Mutations in a nanobody designed against the ribonuclease P protein

The target is the protein component of bacterial ribonuclease P.

Target sequence: MNLSKKHNLKTINRKDEIKKILESGKRIYTKYGPIFLYSSNEDKIKKTAILIKKSIGSAVKRNYIKRIFRNLIVNFIINSKSYNRVIFIYNHKNKTGFKELYEELKILNNF

Starting nanobody, numbered sequentially along the chain: DVQLQASGGGSVQAGGSLRLSCVASQNIDRIFQMGWYRQVPGSQRERVALIQPDSTKYAGSVEGRFTISRDNAKNSIYLQMNNLKPEDSAVYYCRALARGDYWGQGTQVTVSS

A model of the two together, with the target as the first chain:
Amino acid sequence: MNLSKKHNLKTINRKDEIKKILESGKRIYTKYGPIFLYSSNEDKIKKTAILIKKSIGSAVKRNYIKRIFRNLIVNFIINSKSYNRVIFIYNHKNKTGFKELYEELKILNNF
Amino acid sequence: DVQLQASGGGSVQAGGSLRLSCVASQNIDRIFQMGWYRQVPGSQRERVALIQPDSTKYAGSVEGRFTISRDNAKNSIYLQMNNLKPEDSAVYYCRALARGDYWGQGTQVTVSS
């Protein structure tokens, strides 16, 4: 089932909204980088973004990381009653491979 | 680094209740995920309950009977365990997934028929 379509999820893509969330949102920590939580009064639409520095790796690698962490972020926001905006910044700089990322996603997201 | 101290285990008859506590050495307000796990000798640890800033999740075998909660002022999470069954007997561990992966010492729960 595509949870993004079922729950009308959108992407945060306006530069001013991203800046506001990073400045005013609640920062919480994960092993792979911070998550910013924010409650916008503009609408009731739930929106997410995953930001990854180019220094992390190739475009292919960065897109793979986004795909892995999308399930974490989507699952969080669809269950959230207090927040309708979530930004995850991936800034883990060590040389984590596919298997390690996959296992950590299981720990953070799975039940 | 986060140090976790679990307590509140003990012995109780089936149908009884217990409340587990887990106190963290640092501010849990900034921790993305905490939870309770349990382990029976000879088996792997299993997830019991997880808590994130705005949601909770439970194993199917405990849903409706167990409640995880958080008190940021006391840097603690709790597990209220009601209607306990012999199958709930295990060592219970708390866990924090923050900048690292941190585990508390276990606390034994024993439920007799």

Every structure and effect described here is a computational prediction, and no binding was measured.

The first design introduces D29→E, P53→V and L97→Y into the starting nanobody, and predicted affinity increases. In CDR3, L97 lay against target I107 and L108. The larger Y97 keeps L108, reaches target T30 and K31, and hydrogen bonds to the K31 backbone. V53 in CDR2 covers target L37 and F76 as the proline did, while E29 in CDR1 gives up a salt bridge to target K26. The tyrosine, with a ring for packing and a hydroxyl for bonding, is a plausible source of the gain, although it is not tested alone. All three mutations are carried forward.

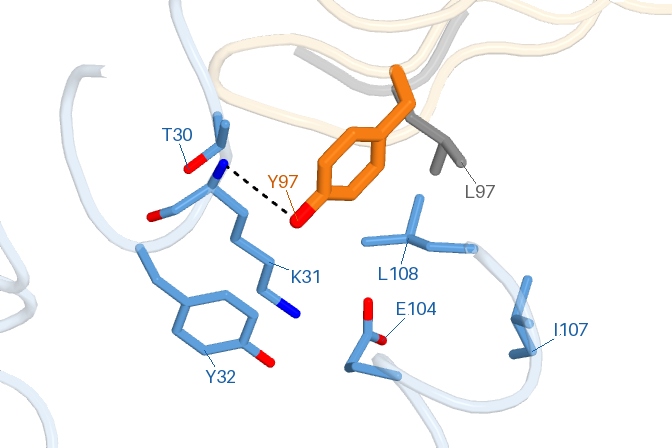
L97→Y near target T30, K31, I107 and L108, with the old side chain in gray, the new one in orange and target residues in blue. Here and below, any dashes link polar atoms that lie close in one sampled model; some don't hold up in repeat predictions, and the text doesn't count them.

The next design adds V53→N, A98→K and R99→D. Predicted affinity decreases sharply, and the nanobody can no longer be placed reliably. V53 had covered target L37 and F76, a hydrophobic patch that probably suits a polar amide poorly. In CDR3, A98 had formed a backbone hydrogen bond with target K31, and R99 had rested on target Y29. Any of these sites could be responsible.

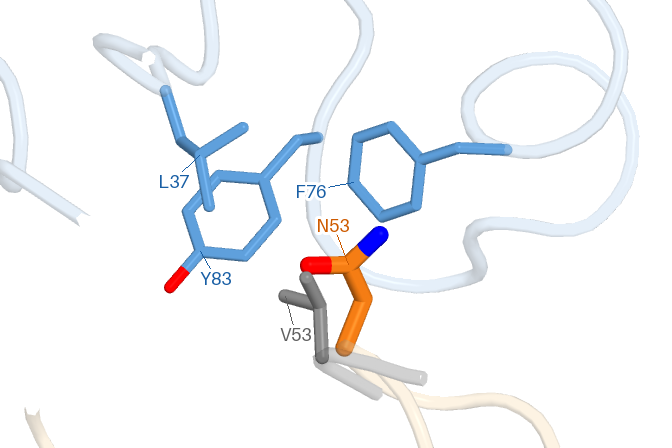
V53→N, laid onto the earlier design's pose, near target L37, F76 and Y83.

With Q33→M in CDR1 and R95→E in CDR3, there is a large decrease in predicted affinity. Q33 had hydrogen bonded to the backbone of target L108, a role methionine cannot fill, and R95 had grazed target I107. Neither replacement keeps a consistent contact, and binder D54 loses its interactions with target S82 and Y83.

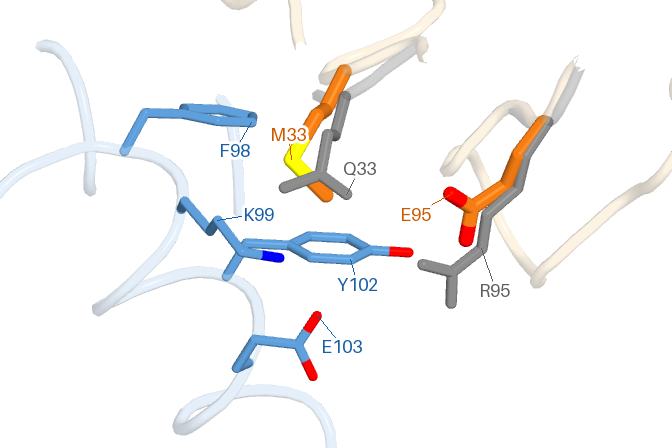
Q33→M and R95→E, with the old binder laid onto the new pose, shown with target F98, K99, Y102 and E103.

Combining S55→Q with A98→T increases predicted affinity. In CDR2, S55 touched only target N79, whereas the longer glutamine lies against both F76 and N79 and hydrogen bonds to the F76 backbone. T98 retains the backbone pairing with target K31 and adds a bond to the backbone of target Y29. Both side chains reach main-chain groups their predecessors did not, so either could contribute. This becomes the best design so far.

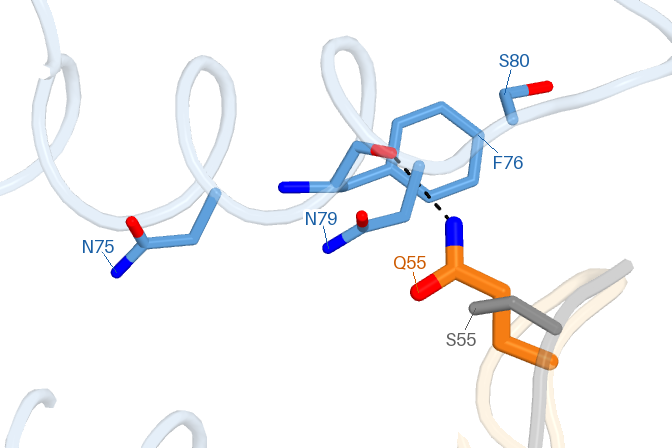
S55→Q beside target N75, F76, N79 and S80.

L50→I and D54→R, both in CDR2, decrease predicted affinity steeply and leave the binding position uncertain. L50 had leaned on target F111, and D54 had hydrogen bonded to target S80. Isoleucine moves a branch closer to the backbone, while arginine brings length and positive charge to a loop of the target that contains K81. The second change looks more disruptive, but the two are not separated.

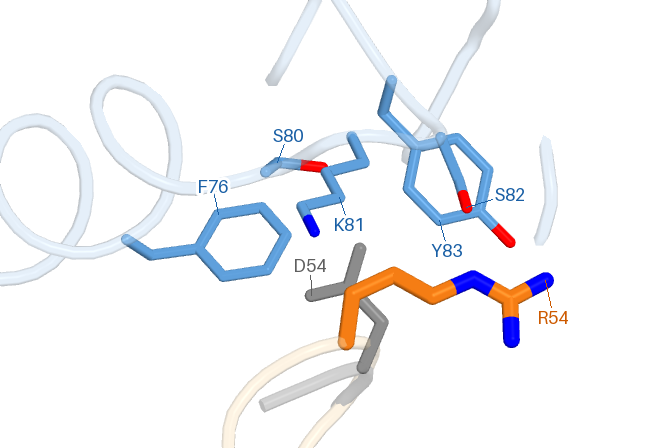
D54→R, laid onto the earlier design's pose, near target F76, S80, K81, S82 and Y83.

When E29→K is paired with R99→N, predicted affinity decreases. E29 had rested against target K26, but lysine makes only glancing contact there, perhaps because the like charges repel. N99 merely brushes target Y29, where arginine had packed, and the bond from binder D54 to target S80 disappears.

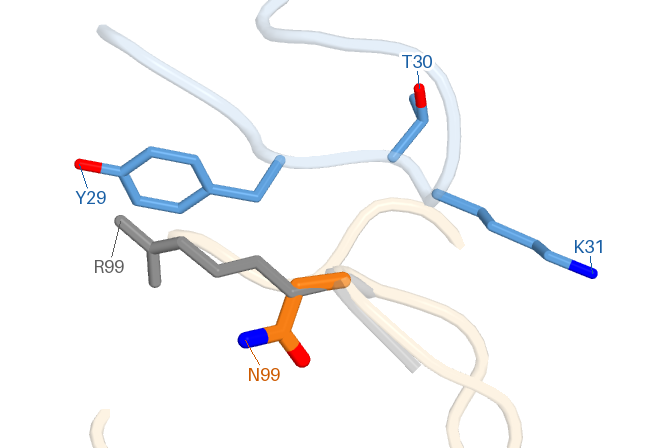
R99→N beside target Y29, T30 and K31.

A design carrying L50→M, D54→E and T98→I shows a marked decrease in predicted affinity. M50 still meets target F111, and E54 keeps the bond to target S80 while adding contacts with S82 and Y83. I98, however, only rests against target Y29, losing the hydrogen bonds T98 made to the Y29 and K31 backbones. That loss may matter more than the extra contacts at position 54.

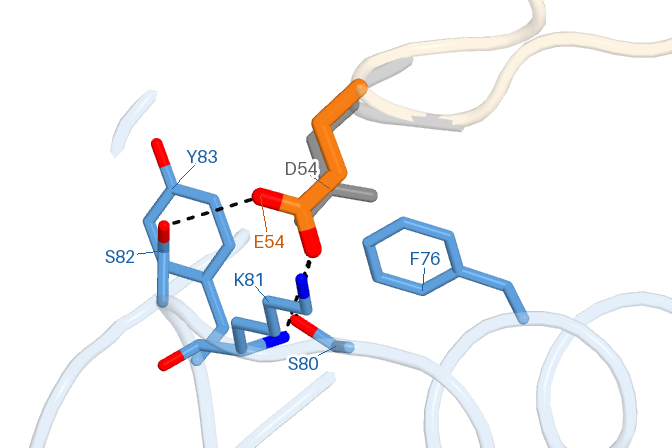
D54→E near target F76, S80, K81, S82 and Y83.

The neighboring mutations D54→T and Q55→Y also decrease predicted affinity greatly. T54 trades the hydrogen bond with target S80 for one to the F76 backbone. Y55 gives up the glutamine's hold on target F76 and N79 and only skims N75 and L108, suggesting that a rigid ring fits this site less well than a flexible amide.

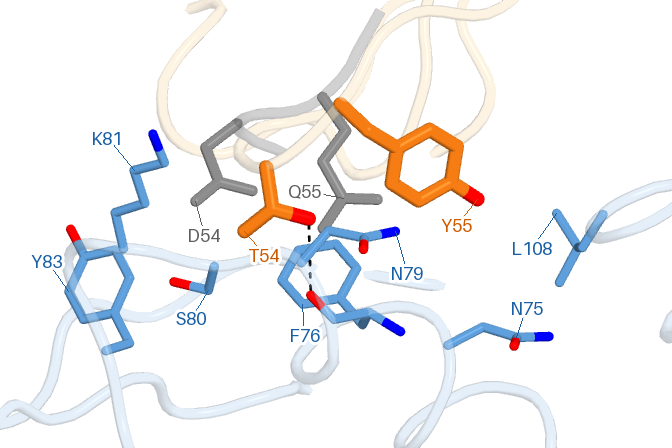
D54→T and Q55→Y among target N75, F76, N79, S80 and L108.

For L50→Y, K57→H and R99→Q together, predicted affinity decreases. In CDR2, L50 and K57 had both lain against target F111. Y50 now just reaches target N110, and H57 finds no lasting partner. Since Q99 still rests on target Y29, the lost packing around F111 is the likelier cause.

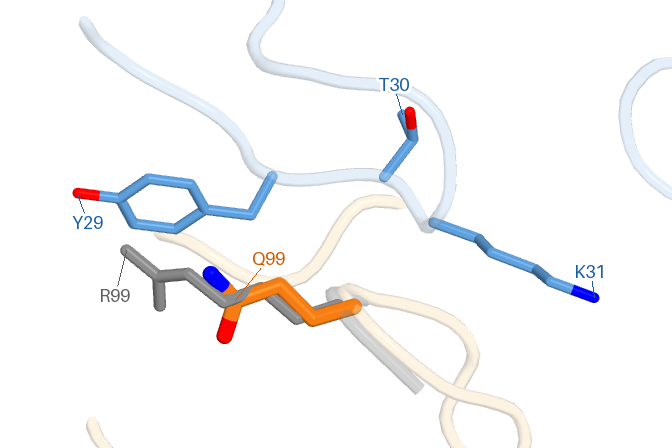
R99→Q beside target Y29, T30 and K31.

The single mutation I31→T in CDR1 increases predicted affinity. Isoleucine had only grazed target I28, and threonine is similarly peripheral, brushing I28 and Y29. Elsewhere, binder R30 gains contact with target I28, framework R47 with target N110, and Q55 with the target N79 backbone. The side-chain bonds from D54 to target S80 and from T98 to target Y29 are lost. A smaller residue may let the loop settle differently, although its own contacts do not explain the gain. T31 joins the best design so far.

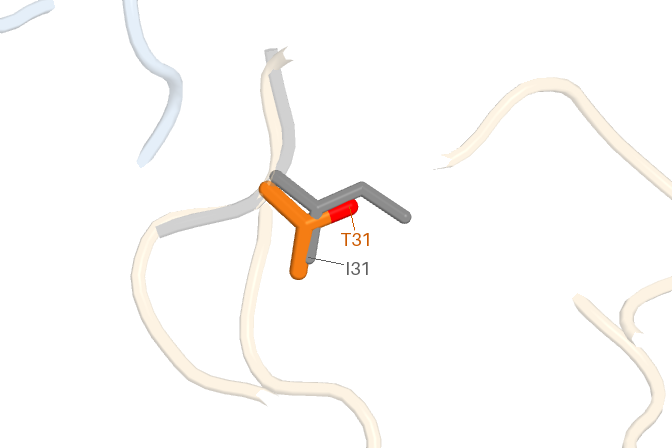
I31→T, with no target residue close enough to be drawn.

On its own, K57→E causes a large decrease in predicted affinity, and no dependable complex is obtained. The lysine had lain against target F111. Glutamate offers a shorter hydrocarbon stretch to that ring and reverses the charge next to the end of the target chain, and either difference could account for the result.

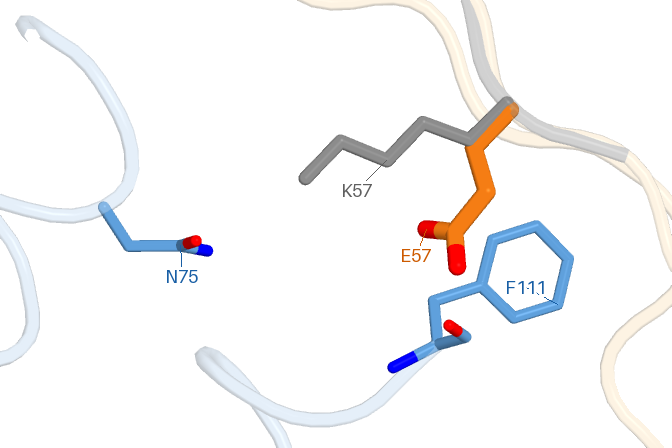
K57→E, laid onto the earlier design's pose, with target N75 and F111.

T31→S leaves predicted affinity essentially unchanged. Serine makes the same faint contacts with target I28 and Y29, so the threonine methyl group appears dispensable. The best design so far retains T31.

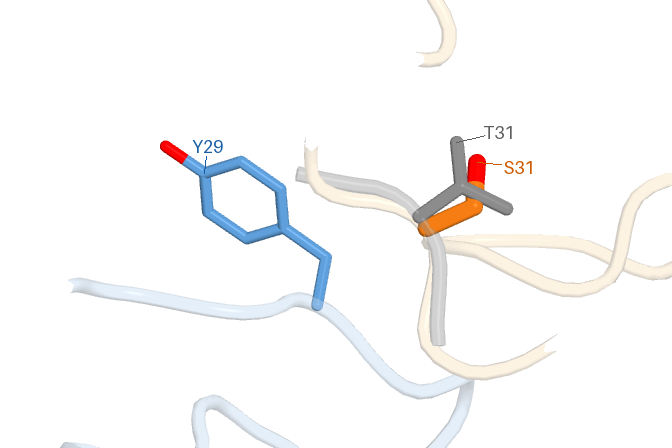
T31→S near target Y29.

Introducing A59→M, Y97→I and T98→N decreases predicted affinity. In CDR2, M59 is as marginal to target F111 as alanine was, and N98 preserves the backbone pairing with target K31 while adding contact with Y29. I97 keeps target L108 but loses the tyrosine's contacts with T30 and K31, including its hydrogen bond. This is the clearest loss, and a salt bridge gained between binder E29 and target K26 does not rescue the design.

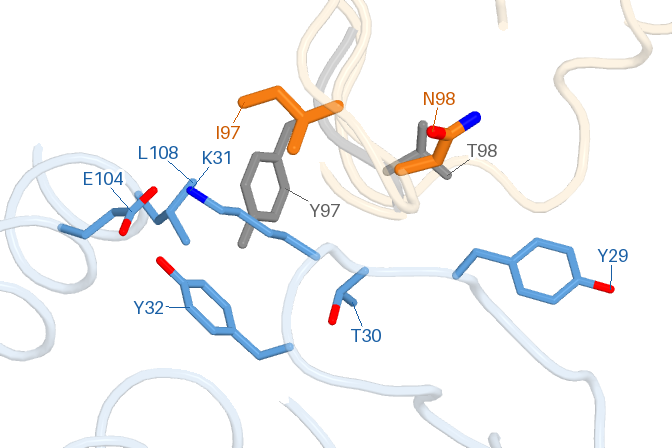
Y97→I and T98→N among target Y29, T30, K31, Y32 and L108.

With T31→V, predicted affinity again holds about level, and T31 stays. Valine resembles threonine in shape but lacks the hydroxyl, and it makes only slight contact with target I28. As serine, threonine and valine perform alike, their advantage over isoleucine probably lies in size rather than polarity.

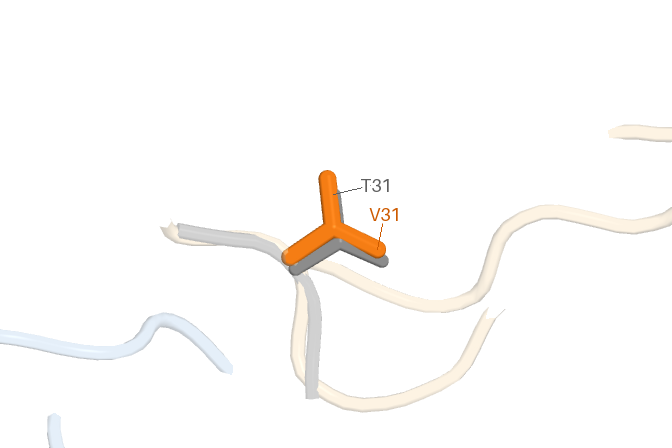
T31→V, with no target residue near enough to be drawn.

V53→I with D54→L decreases predicted affinity severely, leaving the nanobody without a well-defined position. V53 had fitted against target I28 and F76, while D54 lightly touched target F76, S82 and Y83. Both replacements add hydrophobic bulk and one removes a charge, which this turn of CDR2 may be unable to accommodate.

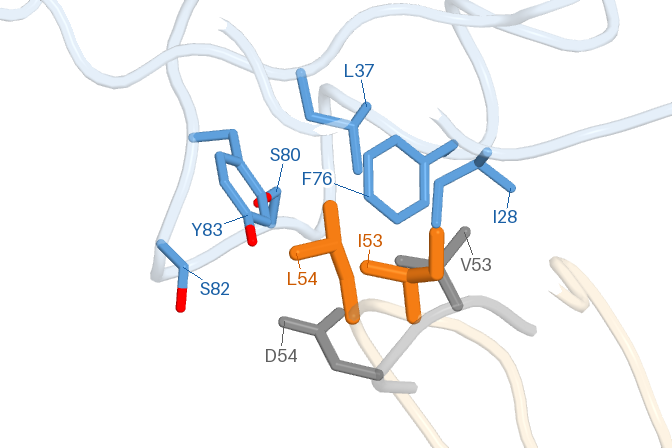
V53→I and D54→L, laid onto the earlier design's pose, near target I28, L37, F76, S82 and Y83.

Made alone, R99→D has no appreciable effect on predicted affinity and is not adopted. Aspartate only skims target Y29, T30 and K31, so the arginine's packing against Y29 seems to contribute little. In hindsight, the earlier decreases involving position 99 more probably arose from the accompanying mutations.

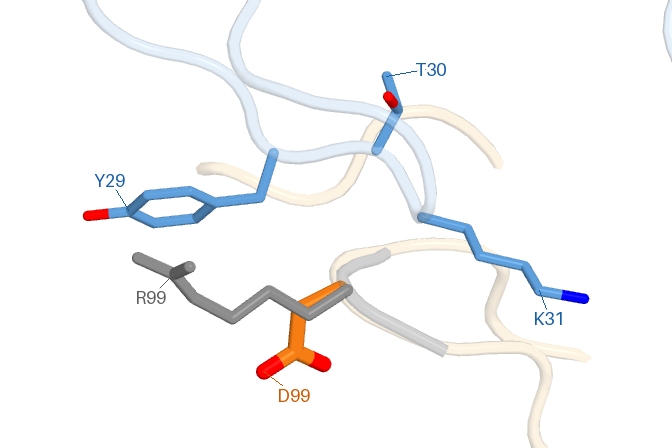
R99→D beside target Y29, T30 and K31.

After L50→Q, R95→G and T98→S, predicted affinity decreases drastically and the modelled arrangement becomes unreliable. Glutamine puts a polar group where leucine met target F111. Glycine removes a side chain that grazed target I107 and may loosen the base of CDR3. Serine could in principle preserve the backbone pairing with target K31, but the individual effects are unresolved.

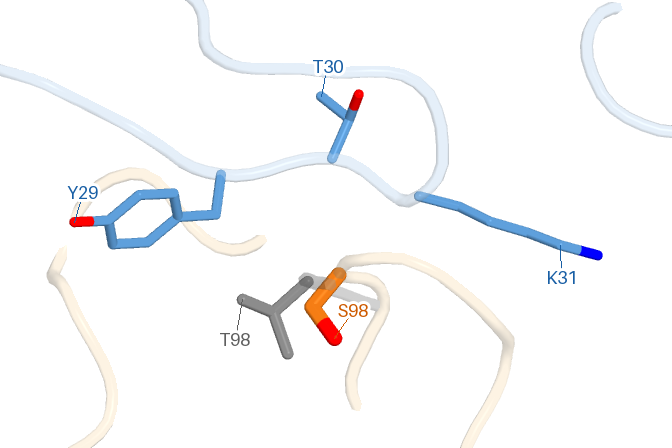
T98→S, laid onto the earlier design's pose, near target Y29, T30 and K31.

The combination F32→Y, R95→I and R99→L decreases predicted affinity. In CDR1, Y32 occupies the same site as phenylalanine, among target I28, T30, I35 and L72, where a hydroxyl may be costly to bury. L99 still lies on target Y29, but I95 loses the arginine's light contact with target I107. Binder Q33 also loses its bond to the target L108 backbone, so the cost may be partly indirect.

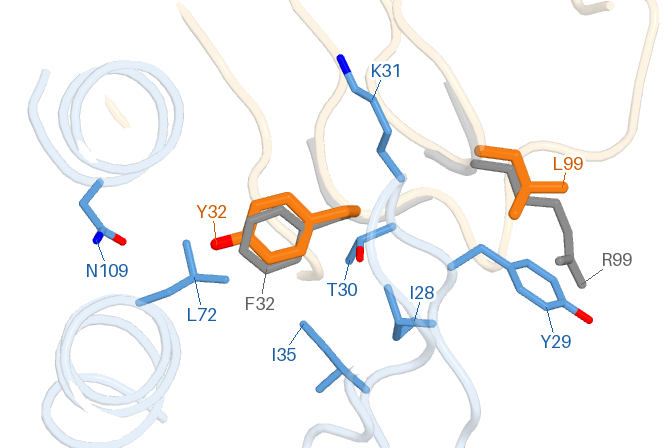
F32→Y and R99→L among target I28, Y29, T30, I35 and L72.

D54→F alone produces a large decrease in predicted affinity, with no reliable placement of the nanobody. The aspartate was only in light contact with target F76, S82 and Y83, so lost contacts hardly explain the result. The ring may be too bulky, or aspartate may help shape the CDR2 turn. Every design that replaces D54 fares much worse, though only this one isolates the position.

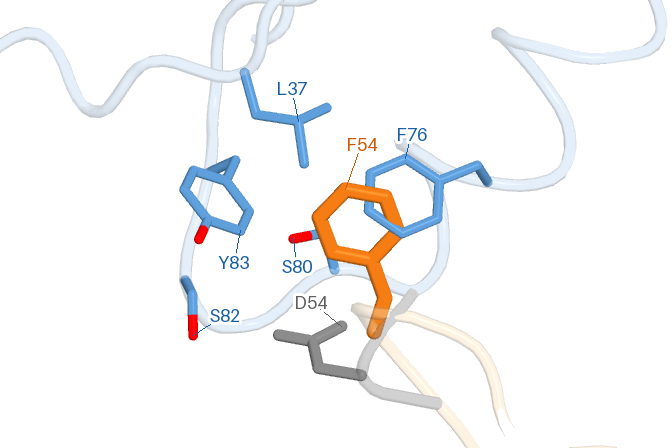
D54→F, laid onto the earlier design's pose, near target L37, F76, S80, S82 and Y83.

The best design overall carries D29→E, I31→T, P53→V, S55→Q, L97→Y and A98→T. Its interface is modelled with confidence, and its predicted affinity is far higher than that of the starting nanobody.

Final sequence: DVQLQASGGGSVQAGGSLRLSCVASQNIERTFQMGWYRQVPGSQRERVALIQVDQTKYAGSVEGRFTISRDNAKNSIYLQMNNLKPEDSAVYYCRAYTRGDYWGQGTQVTVSS

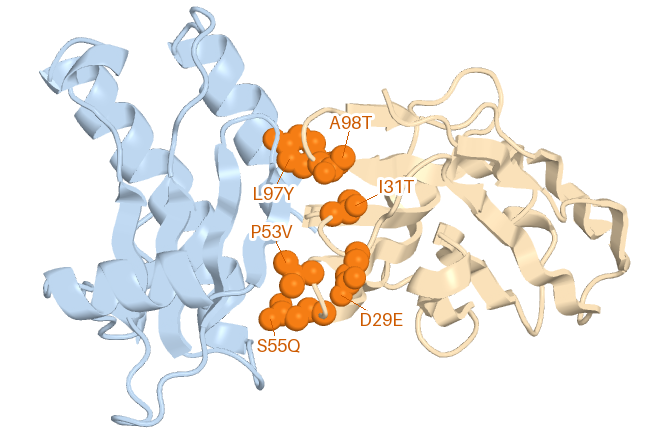
The final complex, with the target in pale blue, the binder in pale orange and the side chains that differ from the start as orange spheres.

For this target, the predictions favor hydrophobic packing surrounded by hydrogen bonds to the main chain. Binder F32 sits among target I28, T30, I35 and L72, with the compact V53 against I28 and F76. Along the target strand from R27 to K31, binder R30 and T98 supply backbone pairing, and Y97 bridges from K31 to L108. Binder Q55 bonds to the backbone of target F76 and N79, while Q33 and R47 do the same near the target's C-terminus. There, L50 and K57 offer aliphatic surface to target F111. Several of these preferences rest on combined mutations, and R30 and R47 were never varied.

The predictions also favor a small residue at binder position 31 and aspartate at 54, despite their sparse contacts, whereas position 99 tolerates even charge reversal. They argue most directly against glutamate at 57 and a bulky ring at 54. More tentatively, they discourage replacing L50 or R95, making position 53 polar, and giving up the backbone hydrogen bonds made from positions 33, 55, 97 and 98.